# Changes to a minibinder against a C-methyltransferase domain-containing protein

The target is a C-methyltransferase domain-containing protein from the PVC group.

Target sequence: MRKSEYTEGSNDFSTYLEFAQRIERMKETNVAYIKENKSKDRRIFGFGAPAKGNTLLNYFGIGTEYVDYLVEKNQLRNGLYSPGMHIPIVIEDEFDKTPDIYYVLAWNFKKEILAKNKHLLGKGVEFYFPVNPEFL

Starting minibinder: MSEEEEEEEEARKFFRILAKFIKENYDDEDGILILIAVSEYIIRYLKTGDSEELRKAYKIFLEKWKEFEEEEQ

Backbone model:
Amino acid sequence: MRKSEYTEGSNDFSTYLEFAQRIERMKETNVAYIKENKSKDRRIFGFGAPAKGNTLLNYFGIGTEYVDYLVEKNQLRNGLYSPGMHIPIVIEDEFDKTPDIYYVLAWNFKKEILAKNKHLLGKGVEFYFPVNPEFL
Amino acid sequence: MSEEEEEEEEARKFFRILAKFIKENYDDEDGILILIAVSEYIIRYLKTGDSEELRKAYKIFLEKWKEFEEEEQ
């Protein structure tokens, strides 16, 4: 028996529960945003197709009924589908459609993405960041 | 030790590890994603008492944590 293992364990479960509620609120906010905009017939594309974006899409239940394409620069992913939700991946330079909303799956690069896409922001394209959601 | 006592001990150890990870990675977006990946199984465990769901959550957590550490290199 490991004698000191539980000296500070009384709050551990509540720490998880508080964080889990944060995650559930984040899911609710994201799904509400997606459904609201689809109800207005707005087109939503994913911005990027990283592996961790797929984990988020699967957890939120966001598939092809809501997001039409994942737009990526990496040619090696051309013609592929996201695992689980099966959203088709297309290459930005070879793709001639612009959405009403980019659902940003490469969220770690927020400042760079917004700086490089000012022209789309100026045209009214919204960039939505699903982790710690923000309005632009 | 009885099977019930072993299961309670496993749960306490896992939640201790989770609490530490949460405190260290609360604002880390990749850390949040690891916790998202395991939350479904933890919630099922809490609702059903099925210890296999908690064991699945622990396996996934360790796997994703290893990937998380390797990407930081």
């Amino acid at each position: 028996m490991r004698k000191s293992e539980y000296t500070e364990g009384s709050n551990d479960f509540s720490t998880y529960l508080e964080f889990a509620q944060r995650i559930e609120r984040m899911k609710e906010t994201n799904v509400a945003y997606i459904k609201e905009n689809k109800s207005k017939d707005r087109r939503i594309f994913g911005f990027g197709a990283p592996a961790k974006g797929n984990t988020l899409l699967n957890y939120f239940g966001i598939g092809t009924e809501y997001v039409d394409y994942l737009v990526e620069k990496n040619q090696l992913r051309n013609g592929l589908y996201s695992p689980g939700m099966h959203i088709p991946i297309v290459i930005e330079d070879e793709f001639d459609k612009t959405p009403d909303i980019y659902y940003v799956l490469a969220w770690n690069f927020k400042k760079e993405i917004l700086a490089k896409n000012k022209h789309l922001l100026g045209k009214g394209v919204e960039f939505y960041f699903p982790v710690n959601p923000e309005f632009l | 030790m009885s099977e019930e006592e072993e299961e309670e001990e496993e749960a306490r150890k896992f939640f201790r590890i989770l609490a530490k990870f949460i405190k260290e990675n609360y604002d880390d977006e990749d850390g949040i994603l690891i916790l998202i990946a395991v939350s479904e199984y933890i919630i099922r465990y809490l609702k059903t008492g099925d210890s296999e769901e908690l064991r699945k959550a622990y396996k996934i957590f360790l796997e994703k944590w290893k990937e998380f550490e390797e990407e930081e290199q």

All structures and binding outcomes here are computed predictions, with no laboratory measurements behind them.

## E29P

Binder E29, at the start of helix 2, rests against target W107 and V131. The E29P mutant is predicted to bind more tightly than the starting design and becomes the current lead. P29 keeps the same partners. Proline probably suits them because it is compact and uncharged, and its rigid ring is well tolerated where a helix begins.

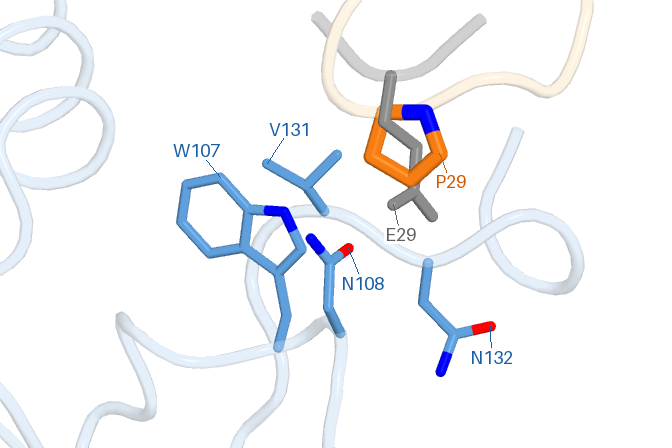
E29P beside target W107, N108, V131 and N132, with the old side chain gray, the new one orange and target residues blue. Throughout, dashed lines are the polar contacts of just the one model drawn; the text follows the consensus of the predictions, so the two can differ.

## I36M

In helix 2, binder I36 contacts target I23 and Y59. With methionine here, predicted affinity is essentially unchanged, so the current lead keeps I36. M36 additionally reaches target M26 and F60, and binder Y26 picks up target F19. The contacts do not explain why this wider packing brings no gain.

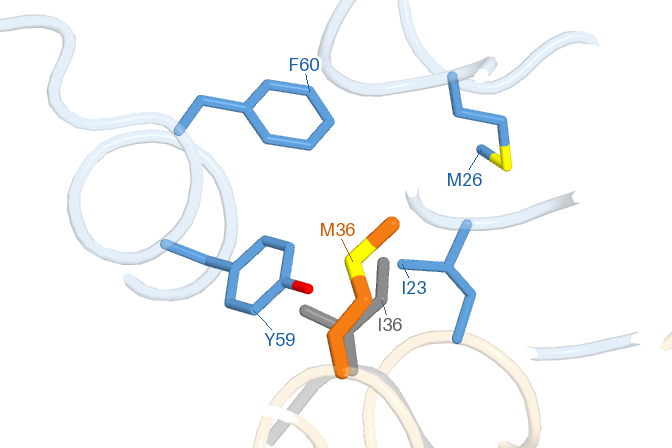
I36M with target I23, M26, Y59 and F60.

## I22M

Binder I22 sits in helix 1 against target T15, Y16 and F19. The I22M change is predicted to destabilize the complex severely, and it is dropped. No reliable bound arrangement emerges. Methionine is also hydrophobic, so the loss suggests that this patch needs the shorter, branched shape of isoleucine.

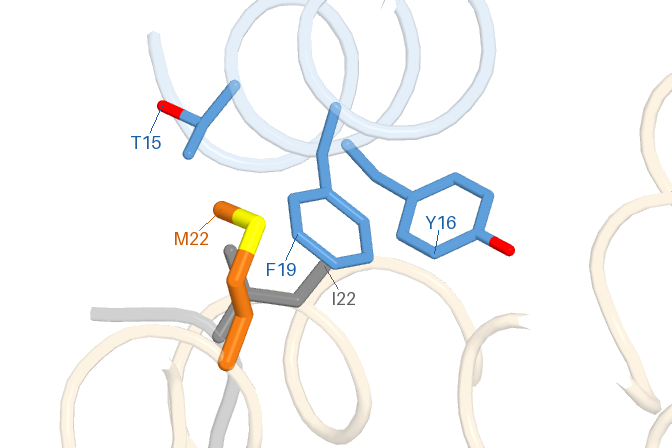
I22M with target T15, Y16 and F19.

## I36Y

Tyrosine next replaces binder I36, the neighbor of target I23 and Y59. This mutant is predicted to bind far more weakly and is discarded. Its placement on the target is uncertain. Since flexible methionine is tolerated here, the likely problem is fitting a broad, rigid ring with a polar tip among the target's hydrophobic side chains.

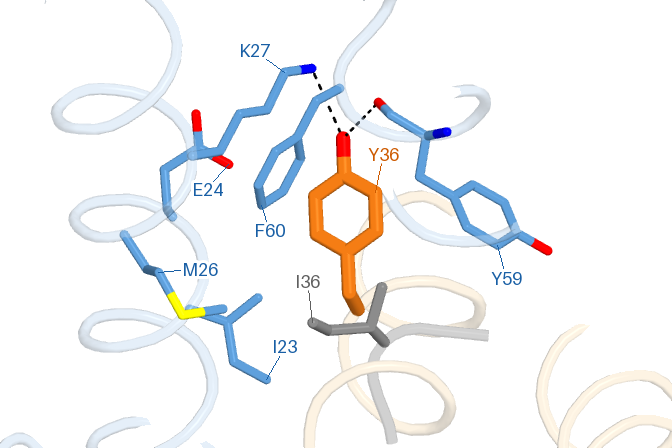
I36Y among target I23, E24, M26, K27, Y59 and F60.

## P29F

Binder P29, which lies on target W107 and V131, becomes phenylalanine. Predicted affinity is lower, and proline stays. The mutant has no dependable modelled pose. An aromatic ring might seem a good partner for tryptophan, but it may be too bulky here, and it gives up proline's restraint on the backbone.

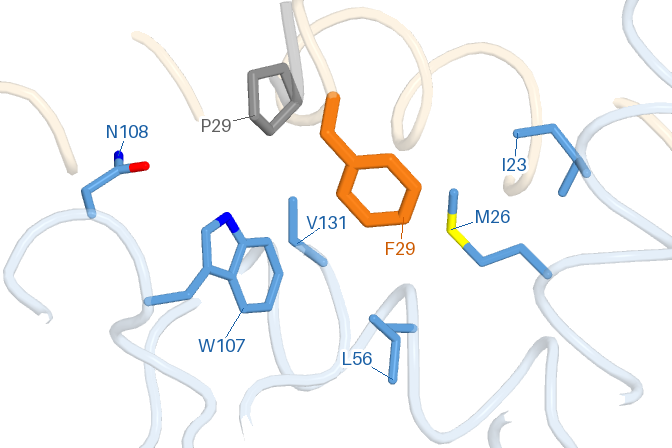
P29F with nearby target residues, including L56, W107 and V131.

## Y45E

Binder Y45, in helix 2, has no consistent contact with the target. Changing it to glutamate is predicted to diminish binding sharply, and the current lead stands. The complex can no longer be modelled with confidence. Interface contacts do not account for this, though tyrosine may support the binder's own fold in a way that a charged side chain cannot.

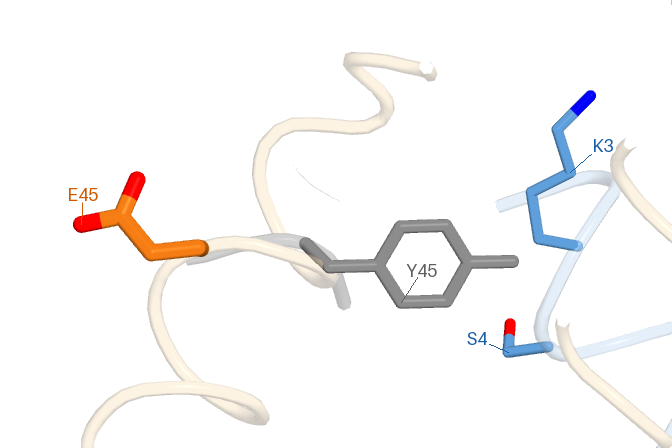
Y45E laid onto the earlier design's pose, near target K3 and S4.

## F15Y

In helix 1, binder F15 nestles against the aromatic target residues F13 and Y16. F15Y adds only a hydroxyl group, and the mutant is predicted to bind much more weakly, so it is not kept. No convincing pose is found. The hydroxyl may crowd this aromatic cluster or become buried without a hydrogen-bond partner.

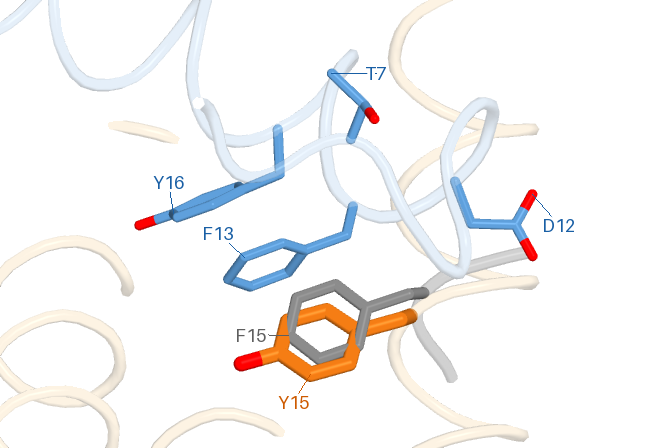
F15Y with target T7, D12, F13 and Y16.

## Y26W

Binder Y26, in the loop between helices 1 and 2, lies against target R22 and forms a backbone hydrogen bond with it. Tryptophan here is predicted to destabilize the complex and is rejected. W26 preserves those interactions and adds target F19, while binder D27 gains a salt bridge to target R22. These contacts do not explain the loss; the larger ring may strain the loop.

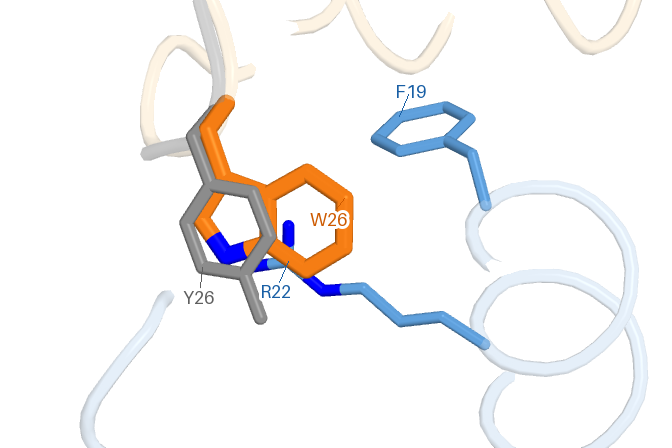
Y26W with target F19 and R22.

## L33V

Binder L33, in helix 2, meets target K52, L56 and W107. Shortening it to valine is predicted to boost binding, and the current lead now carries E29P and L33V. V33 retains target K52 and W107 and trades L56 for T55. Binder I32 gains target M26, and in helix 3, binder E71 forms a salt bridge with target R77 and binder E72 a hydrogen bond with target N108. The smaller side chain plausibly lets both helices settle closer to the target.

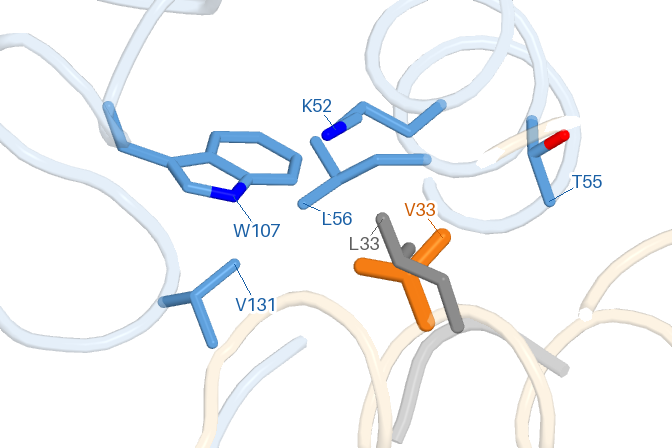
L33V with target K52, T55, L56, W107 and V131.

## E72H

Near the end of helix 3, binder E72 makes a salt bridge to target K52 and a hydrogen bond to target N108. The E72H mutant has about the same predicted affinity and is not adopted. H72 keeps the hydrogen bond but not the salt bridge. Binder E67 and E71 leave target A51, E71 also loses target R77, and binder R16 gains packing on target D12. These polar contacts at the binder's tail appear to contribute little, perhaps because water competes for them.

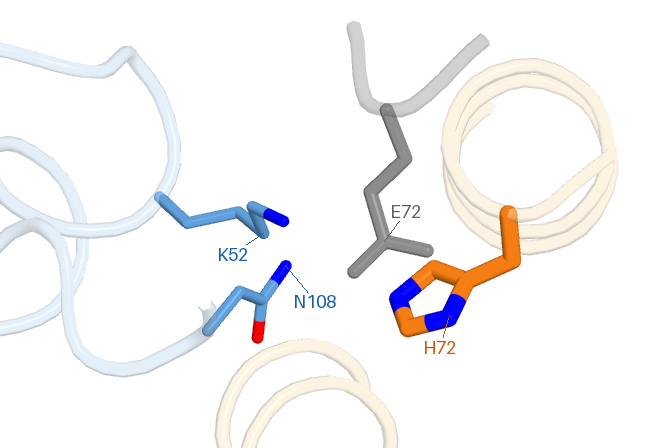
E72H with target K52 and N108, the old binder laid onto the new pose.

## L18E

Binder L18, in helix 1, only grazes target Y16. With glutamate in its place, predicted affinity is far lower, and leucine is retained. The mutant finds no trustworthy position on the target. So marginal a contact hardly explains the loss; more likely, the charge disturbs hydrophobic packing within the binder or beside the interface.

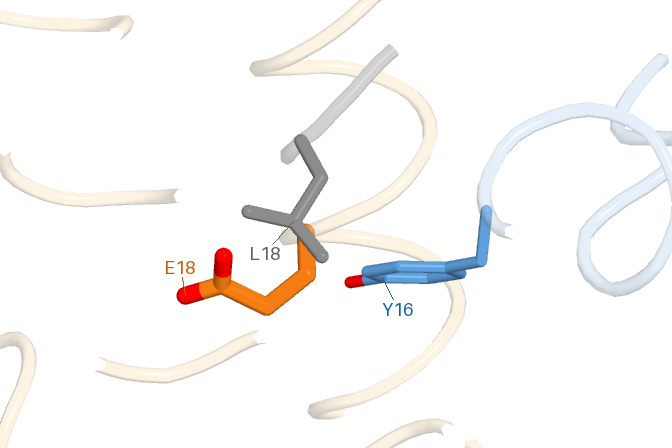
L18E near target Y16.

## Y26G

Glycine removes the side chain of binder Y26, the loop residue that leans on and hydrogen-bonds to target R22. The mutant is predicted to bind about as tightly as the current lead, which remains in place. G26 just brushes target F19 and R22, and binder E71 loses its salt bridge to target R77. Taken with Y26W, this suggests that the ring is dispensable and that extra bulk is a liability.

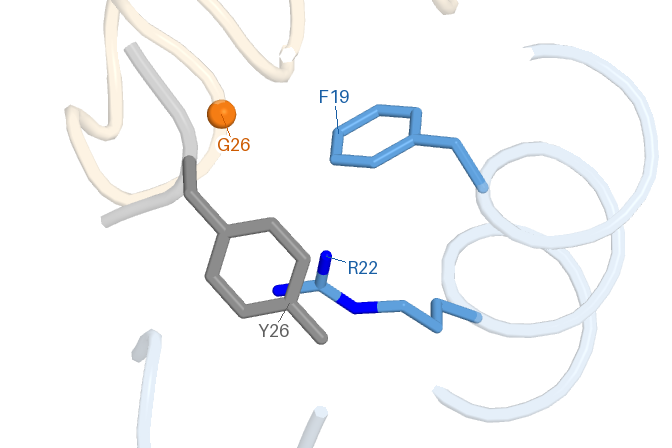
Y26G with target F19 and R22.

## D30S

Early in helix 2, binder D30 packs against target K52, forms a salt bridge with it, and hydrogen-bonds to target W107 and N108. D30S is predicted to diminish binding greatly and is set aside. S30 offers just a hydrogen bond to target K52, while binder F15 gains target T7. Short, neutral serine probably cannot replace a carboxylate that both balances the lysine's charge and engages the neighboring target loop.

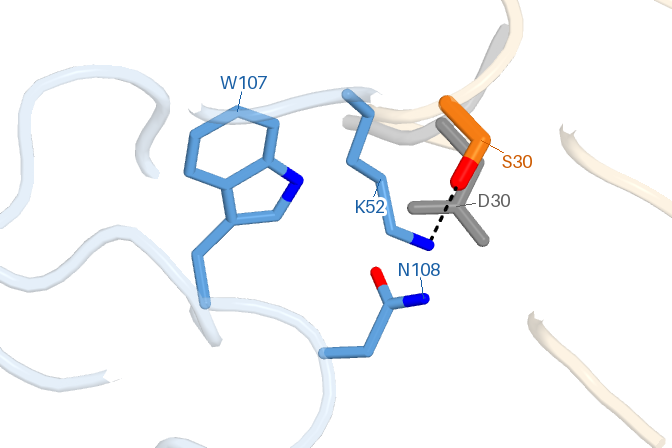
D30S with target K52, W107 and N108.

## A37R

Binder A37, in helix 2, makes glancing contact with target T55. The arginine mutant is predicted to bind more weakly, so alanine stays. R37 packs against target T55 and binder R16 against target D12, but binder D30 loses its hydrogen bonds to target W107 and N108, and binder E67 leaves target A51. The long side chain may wedge the surfaces apart at the expense of the D30 network.

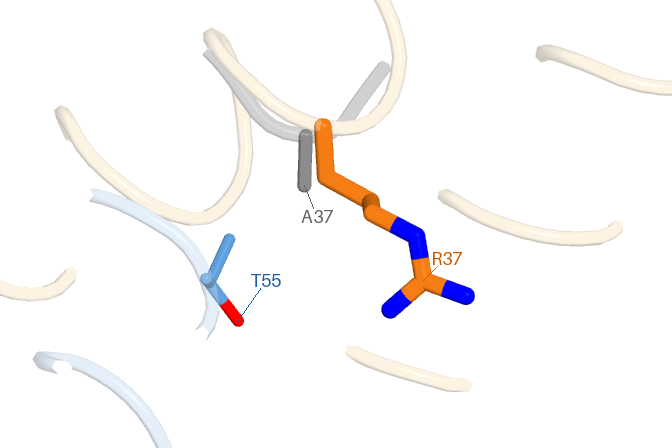
A37R beside target T55.

## E72S

Serine replaces binder E72, the partner of target K52 and N108. Predicted affinity scarcely moves, and the current lead keeps glutamate. S72 makes only a hydrogen bond to target K52. As with histidine, losing the charge seems to cost little, in contrast to binder D30, which engages the same lysine.

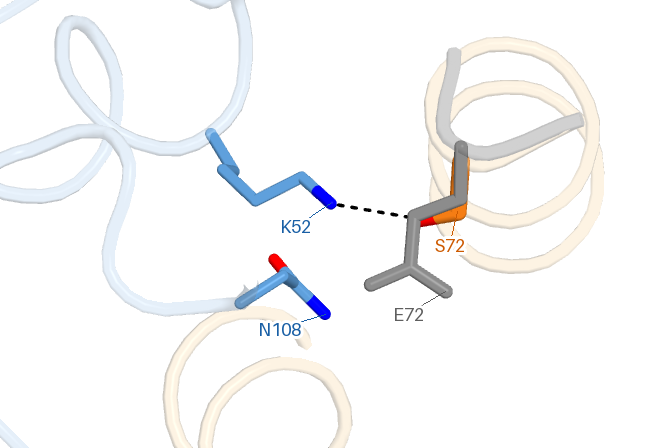
E72S with target K52 and N108.

## P29M

Methionine is placed at binder P29, next to target W107 and V131. The change is predicted to destabilize the complex and is not carried forward. M29 keeps both partners and extends to target P133, but binder D30 loses its hydrogen bond to target W107. Since proline also outperforms glutamate and phenylalanine, compactness and rigidity probably matter more here than reach.

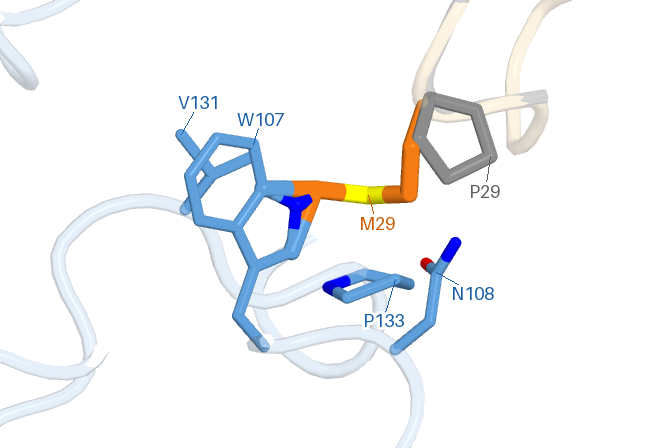
P29M with target W107, N108, V131 and P133, the old binder laid onto the new pose.

## I36M with V33 in place

Binder I36, still touching target I23 and Y59, again becomes methionine, now in a design containing V33. This mutant is predicted to bind more tightly and becomes the current lead. M36 spans target I23, M26, L56, Y59 and F60. Binder V33 gains target L56, binder Y26 gains target F19 and binder F68 gains target T55, although binder I32 loses target V131.

Only position 33 distinguishes this mutant from the earlier I36M, which made no predicted difference. Valine likely leaves room near target L56, previously contacted by leucine, that the flexible methionine can fill.

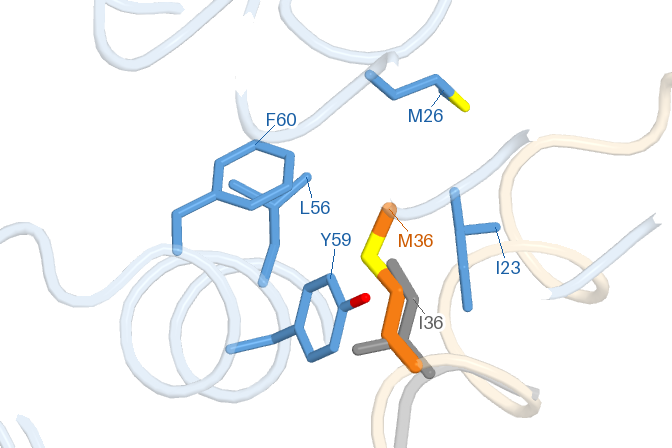
I36M with target I23, M26, L56, Y59 and F60.

## F14L

Binder F14, in helix 1, makes no lasting contact with the target. For F14L, predicted affinity is lower, and phenylalanine is kept. L14 also stays clear of the target, but other contacts shift. Binder F15, K23 and S39 gain contacts with target D12, T15 and Y16, respectively, while binder F68 loses target T55. The effect is presumably indirect, perhaps through altered packing between the binder's helices.

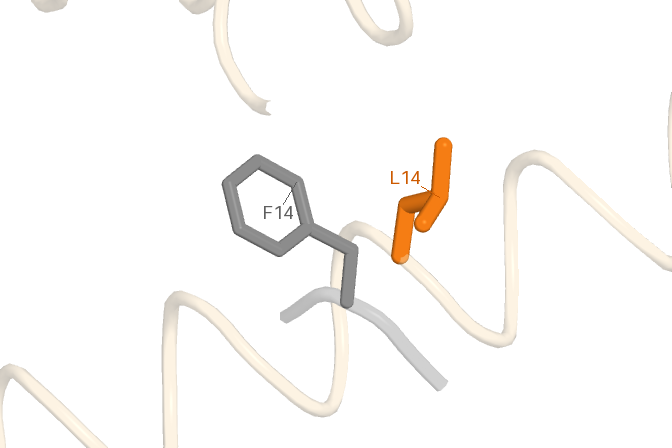
F14L, with no target residue close enough to be drawn.

## E40P

Binder E40 lies within helix 2 and has no stable target partner. Proline here leaves predicted binding about level, so the current lead is unchanged. P40 touches target Y59 and binder S39 hydrogen-bonds to target Y16, while binder F68 loses target T55. The new contacts may be offset by that loss or by the strain proline usually causes inside a helix.

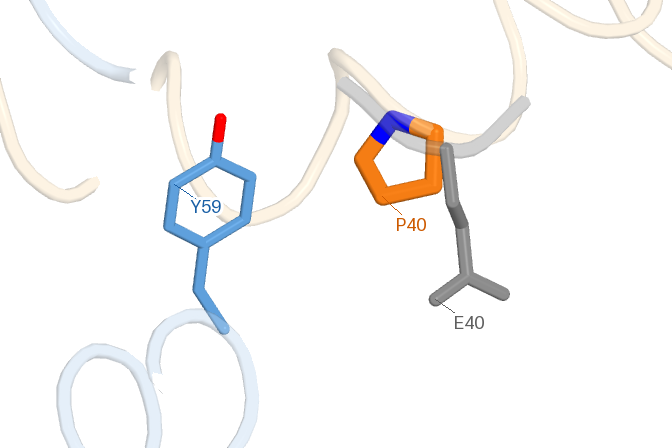
E40P beside target Y59.

## The resulting design

The best design overall combines E29P, L33V and I36M, all in helix 2. It is predicted to bind far more tightly than the starting minibinder, and its interface is modelled with confidence.

Final sequence: MSEEEEEEEEARKFFRILAKFIKENYDDPDGIVILMAVSEYIIRYLKTGDSEELRKAYKIFLEKWKEFEEEEQ

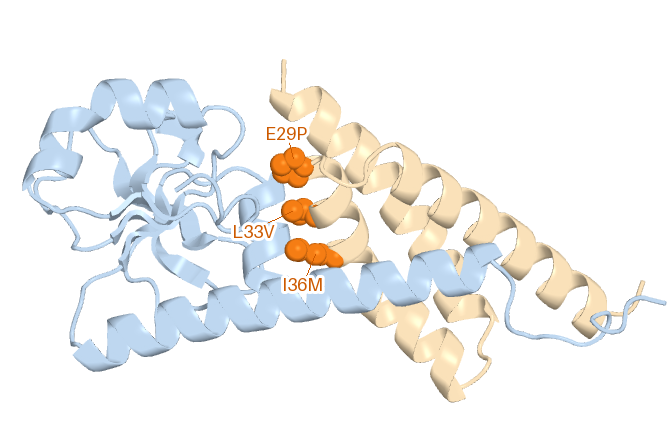
The whole final complex, with the target pale blue, the binder pale orange and the side chains that differ from the start as orange spheres.

## What the predictions favor

The predictions favor closely fitted hydrophobic side chains around a charged anchor. In helix 2, that means compact, rigid proline at binder position 29 against target W107 and V131, and small valine at 33. With that valine present, flexible methionine at 36 is preferred for the patch formed by target I23, M26, L56, Y59 and F60. Binder D30 is the anchor, with its carboxylate engaging target K52 and W107. In helix 1, binder F15 and I22 suit the surface around target F13, Y16 and F19, where even conservative changes carry large predicted losses.

The predictions disfavor tyrosine at binder positions 15 and 36, methionine at 22, and bulkier side chains at 26, 29 and 37. Binder F14, L18 and Y45 are best preserved despite little or no target contact, and glutamate at 18 or 45 is especially costly. There is more freedom at binder position 72, and glycine at 26 and proline at 40 are tolerated. Added contacts alone do not reliably raise predicted affinity; the gains appear to come from side chains that fit both the target and their neighbors in the binder.